Mutating a nanobody against an archaeal leucine-rich repeat protein

A tyrosine sat in a loop of the target, separated from a second tyrosine by a single threonine. Such a residue offers a partner both a flat ring to lean on and a hydroxyl for hydrogen bonding. It belonged to a leucine-rich repeat domain-containing protein from Archaea.

The target sequence, possibly just one domain of that protein, was: MELVTYRGEQISKQEAYALWKIEEQINEVPEFIIEGHQVVRLNLANASLHDLKLLTPLTHLKKLHLRYTAVDDLSPLTPLTNLQELHLGGTSVSDISPLRELKQLRYLGLRYTYVSDVAPLKDLPHLELVDLVGTMVPKRDAKLDELRSKGVEVII

The binder began as this nanobody: QVQLVESGGGLVQPGGSLRLSCAASGSIGRFLYSGWYRQAPGEQRESVASMNSNGIKNYADSVKGRFTISRDNAKNTVALQMNSLKPEDTAVYYCHAIFLFKGKTQEYWGQGTQVTVSS

Here is the predicted structure of the unmutated complex.
Amino acid sequence: MELVTYRGEQISKQEAYALWKIEEQINEVPEFIIEGHQVVRLNLANASLHDLKLLTPLTHLKKLHLRYTAVDDLSPLTPLTNLQELHLGGTSVSDISPLRELKQLRYLGLRYTYVSDVAPLKDLPHLELVDLVGTMVPKRDAKLDELRSKGVEVII
Amino acid sequence: QVQLVESGGGLVQPGGSLRLSCAASGSIGRFLYSGWYRQAPGEQRESVASMNSNGIKNYADSVKGRFTISRDNAKNTVALQMNSLKPEDTAVYYCHAIFLFKGKTQEYWGQGTQVTVSS
Repeated sequence: MELVTYRGEQISKQEAYALWKIEEQINEVPEFIIEGHQVVRLNLANASLHDLKLLTPLTHLKKLHLRYTAVDDLSPLTPLTNLQELHLGGTSVSDISPLRELKQLRYLGLRYTYVSDVAPLKDLPHLELVDLVGTMVPKRDAKLDELRSKGVEVII
Repeated sequence: QVQLVESGGGLVQPGGSLRLSCAASGSIGRFLYSGWYRQAPGEQRESVASMNSNGIKNYADSVKGRFTISRDNAKNTVALQMNSLKPEDTAVYYCHAIFLFKGKTQEYWGQGTQVTVSS
């Protein structure tokens, strides 16, 4: 694995390049954490990020914070199959069907988004908590009862 | 601390228009998010319209094409222009805003303003 230094950390060259492209788009240094020279946590909350394709090289991500960004299309997240935590509060997200591919998800934050249909979450085997405060999901939606029956904590 | 003060509610005939305004004052940090919510008697509070600091807007399906959210950053005001009003739009409308102040998000709600659409 070829390593380079990015912001004082030894990171794989491919992931360091991705972080550099992200920094270039958002005009600030992204907050990140590494394990084994790979980026496992990335915090882009309130950043001027609009293109999630920049994140596709970061396949080791376990935790991703995107609160208050301009993100709406989640399809670029489908290769990030190691994601365990995803925080999308305050974004323009409405279609969460791409999250069906993220089988490692444990915690999902969707508060203050435009999500109205949680069907994509039904087959996520490790989901523990979903935050739906201020979404367009009805509080009496039968799909919420299905999630709760599988042990998912639903905050609404 | 921040105070949100709503104005512009009232009684209007079906097909009419109202403009709601919400002014933020006090120790205001960096704007992150604003929205308008509404609650009719016996109903849950629902999101009507919102926008974030990058100007991305969204609307409930029931109001798309009729309502417009806007923000004046210099005055820290957010507005909801409501056109083609229907009786089902009758509700108390609440302003919601989130600011980043000294590294922490701070969430605020207005007191609500009544909108009544009745012939």

That tyrosine was the target's Tyr114, with residues numbered sequentially along each chain and not by an antibody convention. Every structure and every effect on binding was computed, and none was measured. In each round a script mutated the template, meaning the best design so far, mostly within the nanobody's binding loops, CDR1, CDR2 and CDR3.

Round 1 made Asn52Asp+Ser53Gly in CDR2 and gave a poorer predicted binder. The pair added a negative charge and a more flexible backbone. Neither this variant nor the starting nanobody could be placed reliably on the target, so no contact explained the difference.

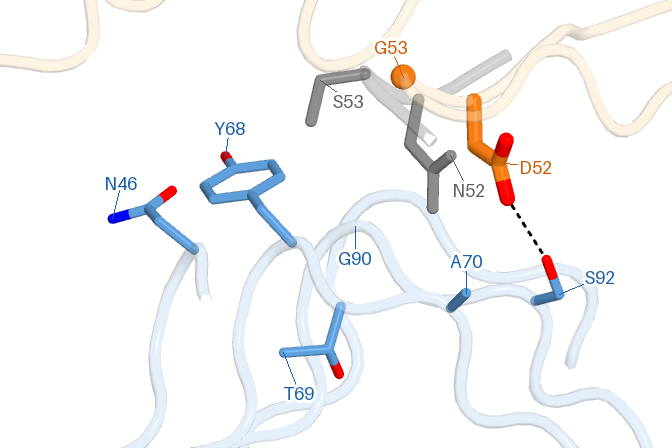
Asn52Asp+Ser53Gly is shown with old side chains in gray, new ones in orange, and target residues including Tyr68, Ala70 and Ser92 in blue. The close-ups each come from a single predicted structure, whose polar contacts are dashed; the text counts only contacts that most of the models share.

In round 2, Leu32Glu+Ser50Arg+Ile98Val was predicted to be about neutral. It put opposite charges into CDR1 and CDR2 and shortened a hydrophobic side chain in CDR3. The binding geometry remained uncertain, and the template stayed.

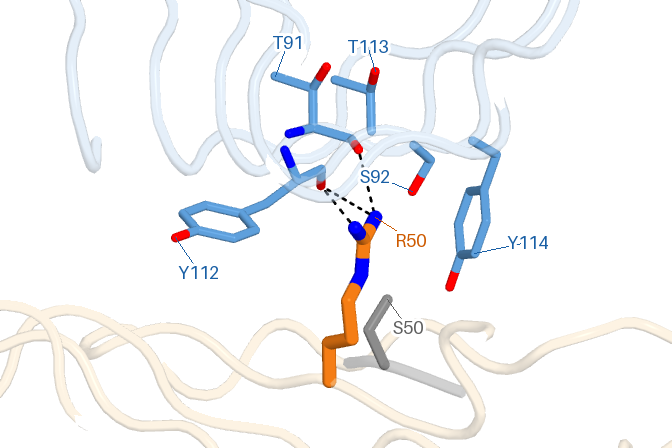
Ser50Arg appears with target Ser92, Tyr112 and Tyr114.

Leu32Tyr, alone in round 3, was predicted to be deleterious. An aromatic ring replaced an aliphatic side chain in CDR1, but there was no dependable interface from which to read a cause.

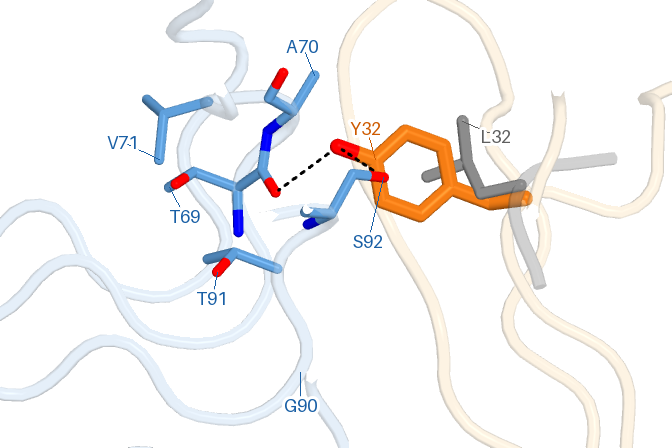
Leu32Tyr is shown with target Thr69, Ala70 and Ser92, the old binder overlaid on the new pose.

Round 4, Tyr33Arg+Asn52Asp+Asn54Glu, produced a poorer predicted binder. CDR1 gained a positive charge and CDR2 two negative ones. With the nanobody's position unresolved, the loss could not be traced to any one of them.

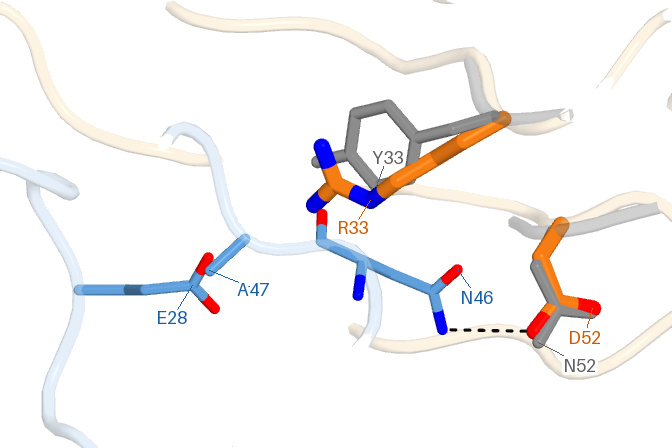
Tyr33Arg+Asn52Asp is shown with target Glu28, Asn46 and Ala47, the old binder overlaid on the new pose.

The pair in round 5, Asn58Lys+Glu107His, was predicted to be deleterious. Adding a lysine to CDR2 and removing an acid from CDR3 made the binder more positive, again without trustworthy contacts to interpret.

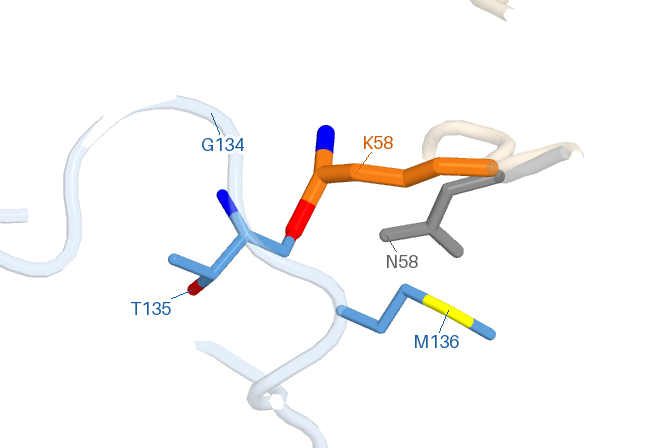
Asn58Lys is shown with target Gly134, Thr135 and Met136, the old binder overlaid on the new pose.

With Tyr33Lys+Ser53Ala, round 6 yielded a poorer predicted binder. CDR1 exchanged a ring for a flexible cation, and CDR2 lost a hydroxyl. The complex was too uncertain to suggest a reason, and the starting nanobody remained the template.

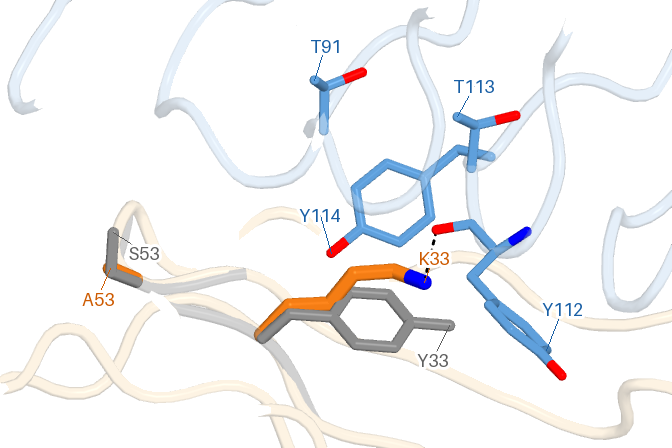
Tyr33Lys+Ser53Ala is shown with target Thr91, Tyr112 and Tyr114, the old binder overlaid on the new pose.

Round 7 made Asn58Gly, which was predicted to be beneficial and was kept. The nanobody now had a well-defined position, with its Gly58 in CDR2 just grazing target Tyr114 and Met136. Glycine offers almost no surface for packing, so the gain probably came from clearing space or letting the backbone bend differently.

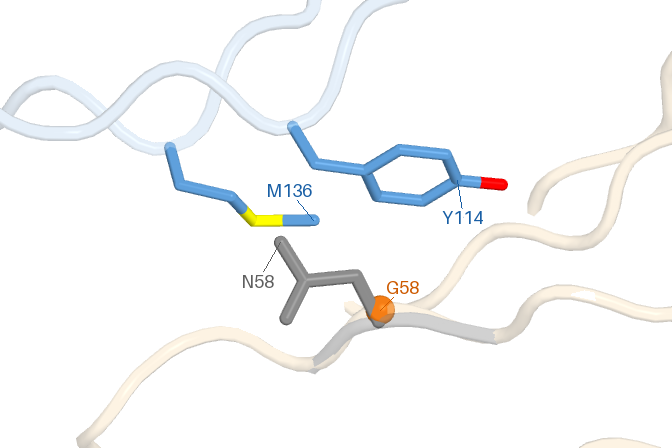
Asn58Gly is shown with target Tyr114 and Met136, the old binder overlaid on the new pose.

Asn54Glu+Leu100Arg, in round 8, made a poorer predicted binder than this new template. The binder's Asn54 in CDR2 had rested against target Ala70, and its Leu100 in CDR3 against target Asn46. With longer, charged side chains at both positions, the placement became uncertain. Either mutation could have been responsible.

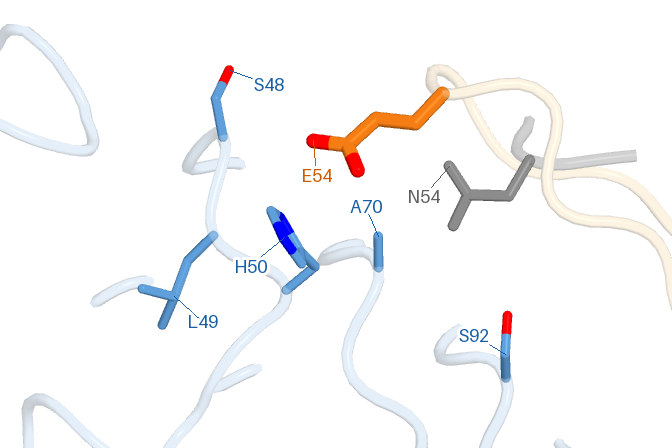
Asn54Glu appears with target His50, Ala70 and Ser92.

In round 9, the CDR3 pair Ile98Val+Glu107Ile was predicted to be deleterious. Binder Ile98 had lain against target Tyr68 and Tyr112, while binder Glu107 hydrogen-bonded to that same Tyr112. Valine has less reach, and an isoleucine side chain cannot hydrogen-bond, so either may have contributed to the loss of a defined interface.

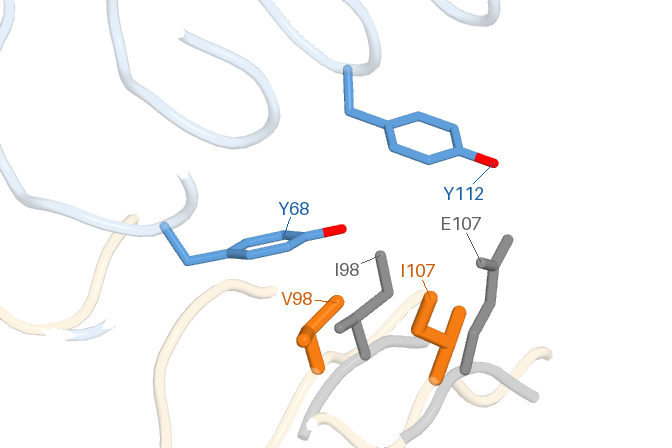
Ile98Val+Glu107Ile is drawn with target Tyr68 and Tyr112.

Round 10 combined Leu32Arg+Asn52Asp+Leu100Arg and gave a far poorer predicted binder. In the template, Leu32 had leaned on target Tyr68 and Leu100 on target Asn46. Binder Asn52 had hydrogen-bonded to target Ser92 and, through its backbone, to target Tyr114. With all three positions charged, no reliable arrangement emerged, and the individual effects could not be separated.

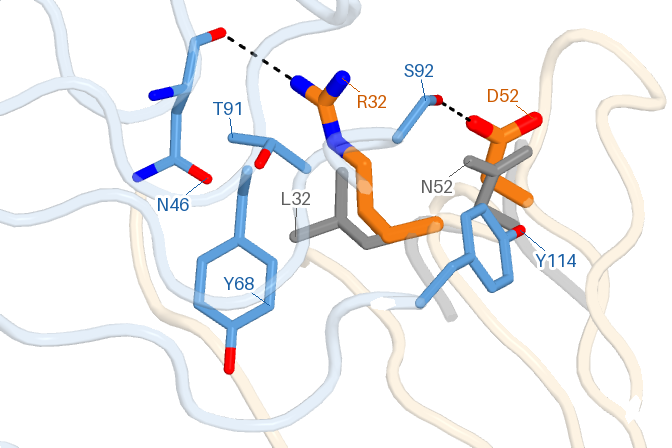
Leu32Arg+Asn52Asp appears with target Asn46, Tyr68, Ser92 and Tyr114.

Gly58Leu, in round 11, was predicted to be strongly deleterious. Where glycine had skimmed target Tyr114 and Met136, leucine left the nanobody without a clear position. The same had been true with asparagine there, and with lysine as part of a pair, suggesting that this spot needed glycine's small size or backbone freedom.

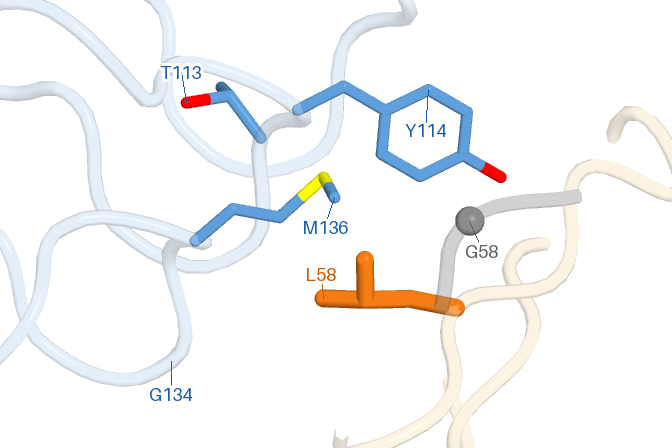
Gly58Leu is drawn with target Tyr114, Gly134 and Met136.

Round 12, Tyr33Arg+Asn52Asp+Thr105Asn, produced a better predicted binder, which became the template. Binder Tyr33 had simply rested on target Tyr112. Arginine lay along target Tyr112, Thr113 and Tyr114 and hydrogen-bonded to the backbone of the first two, a natural pairing of guanidinium donors with carbonyl oxygens. Binder Asp52 kept the asparagine's bonds, and gained packing and a further hydrogen bond with target Tyr114. In CDR3, Asn105 sat against target Tyr68 as threonine had.

The closer engagement of the target's Tyr114 loop plausibly explained the gain, though no mutation was isolated. Tyr33Arg+Asn52Asp had also been part of the rejected round 4, there with Asn54Glu and without Gly58 or Asn105, so the surrounding sequence appeared to matter.

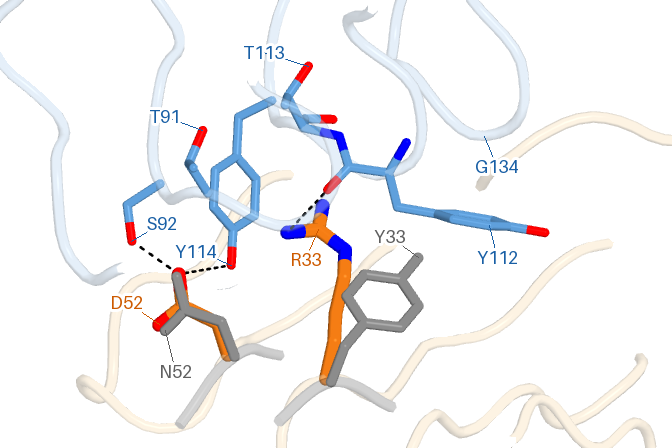
Tyr33Arg+Asn52Asp appears with target Ser92, Tyr112, Thr113 and Tyr114.

In round 13, Asp52Asn+Tyr59Phe was predicted to be strongly deleterious, and the interface was no longer well defined. Binder Asp52 had bonded to target Ser92 and Tyr114, whose hydroxyls may suit a carboxylate better than an amide. Binder Tyr59, also in CDR2, had only brushed target Met136, but the loss of its hydroxyl could have mattered too.

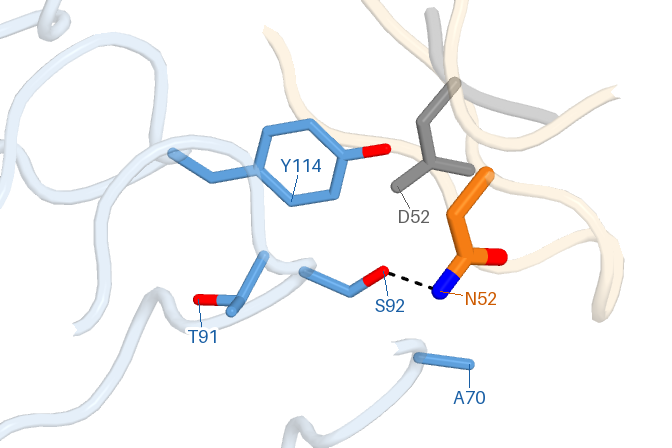
Asp52Asn is drawn with target Ala70, Ser92 and Tyr114.

Leu32Arg+Leu100Arg, in round 14, was predicted to be beneficial and was carried forward. Binder Arg32 preserved the leucine's packing against target Tyr68 and added a hydrogen bond to that residue's backbone. Binder Leu100 had by now been only in faint contact with target Asn46, whereas arginine both pressed against it and hydrogen-bonded to it. Arginine's aliphatic stem can stand in for leucine while its tip reaches polar groups.

Both arginines, along with Asp52, had been present in round 10. That design lacked only Tyr33Arg+Thr105Asn, so one or both of those mutations probably supported an arrangement in which the arginines could help.

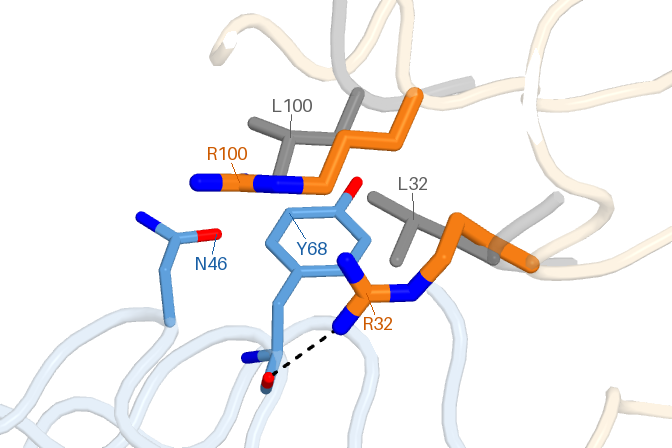
Leu32Arg+Leu100Arg appears with target Asn46 and Tyr68.

Round 15 put Ser50Pro+Tyr59His into CDR2, giving a much poorer predicted binder with no dependable placement. Binder Ser50 had made only glancing contact with target Tyr114 and Met136, as had binder Tyr59 with that methionine, so lost contacts explained little. Proline may have distorted the strand leading into the loop, although it was not tested alone.

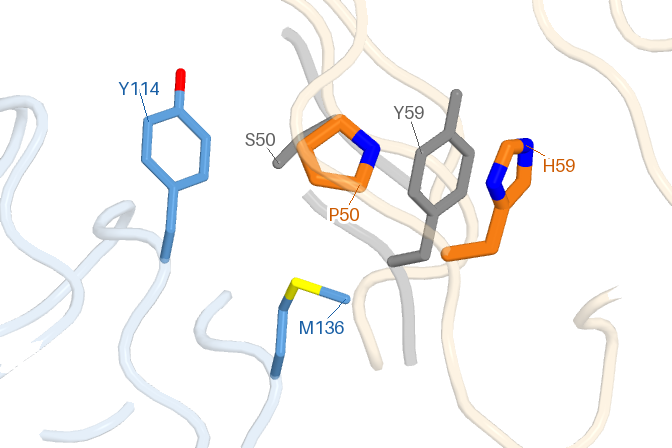
Ser50Pro+Tyr59His is drawn with target Tyr114 and Met136.

The round 16 combination, Met51Ser+Asn105Phe+Glu107Phe, was predicted to be strongly deleterious. In the template, Asn105 had hydrogen-bonded to target Asn46 while resting on target Tyr68, and Glu107 had bonded to and lain against target Tyr112. Phenylalanines add bulk and cannot make those bonds, which may be why no clear complex emerged. Binder Met51 had scarcely reached target Tyr114, but shrinking it could have disturbed CDR2.

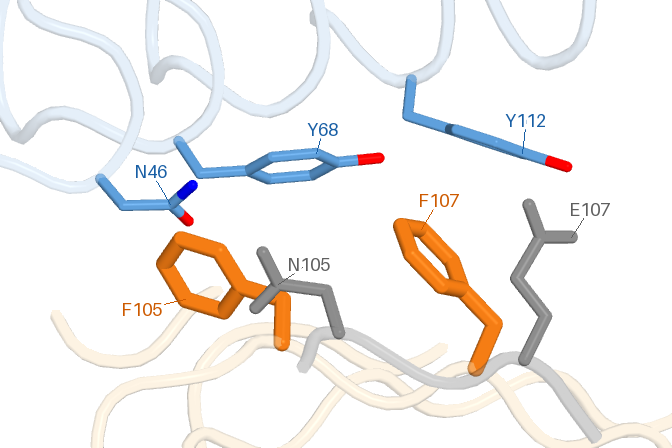
Asn105Phe+Glu107Phe appears with target Asn46, Tyr68 and Tyr112.

With Met51Tyr+Lys57Ala, round 17 yielded a better predicted binder and a new template. Both CDR2 positions touched target Tyr114 only lightly, before and after, and binder Arg32 lost its hydrogen bond to the backbone of target Tyr68. The contacts did not account for the improvement.

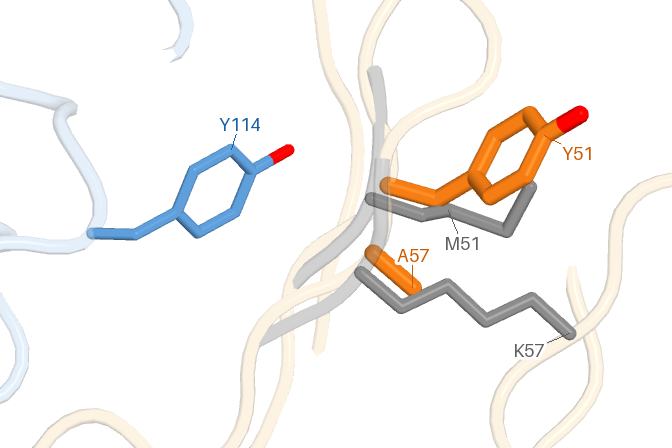
Met51Tyr+Lys57Ala is drawn with target Tyr114.

That design was the best overall, and a far better predicted binder than the starting nanobody, with a confidently modelled interface. It carried Leu32Arg+Tyr33Arg+Met51Tyr+Asn52Asp+Lys57Ala+Asn58Gly+Leu100Arg+Thr105Asn.

Its sequence was: QVQLVESGGGLVQPGGSLRLSCAASGSIGRFRRSGWYRQAPGEQRESVASYDSNGIAGYADSVKGRFTISRDNAKNTVALQMNSLKPEDTAVYYCHAIFRFKGKNQEYWGQGTQVTVSS

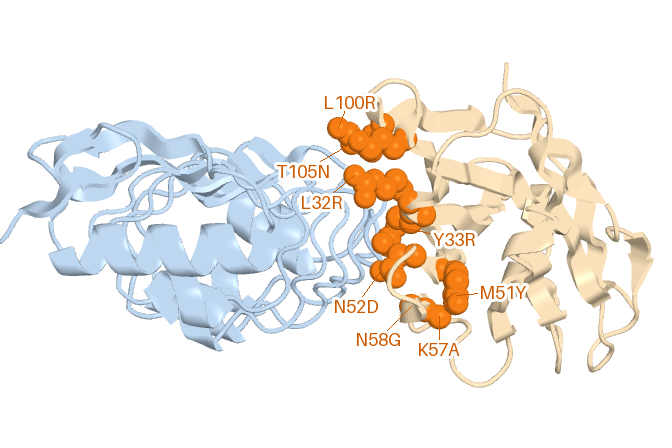
The whole final complex is shown with the target in pale blue, the binder in pale orange, and side chains that differ from the start as orange spheres.

In this complex, binder Arg32 hydrogen-bonded to target Asn46, and several unchanged residues also took part. In CDR2, Asn54 bonded to target Ser92, and Ile56 lay against target Ser92 and Tyr114. From the nanobody's framework, Tyr37 met target Gly134, Gln44 and the Arg45 backbone engaged target Lys139, and Glu43 formed a salt bridge with target Arg140.

What the predictions favored against this target were side chains that could pack against its tyrosine-rich loops while also hydrogen-bonding to them. Around target Ser92, Tyr112 and Tyr114, that meant arginine at binder position 33, carboxylates at 52 and 107, and hydrophobic isoleucine at 98. Around target Asn46 and Tyr68, it meant arginines at binder positions 32 and 100, once Arg33 and Asn105 were in place. Most of these preferences came from grouped mutations, and only glycine at 58 was shown to help by a single change. The predictions disfavored bulk at 58, as well as combinations that put proline at 50, glutamate at 54, or hydrophobic side chains in place of the binder's hydrogen-bonding residues at 105 and 107.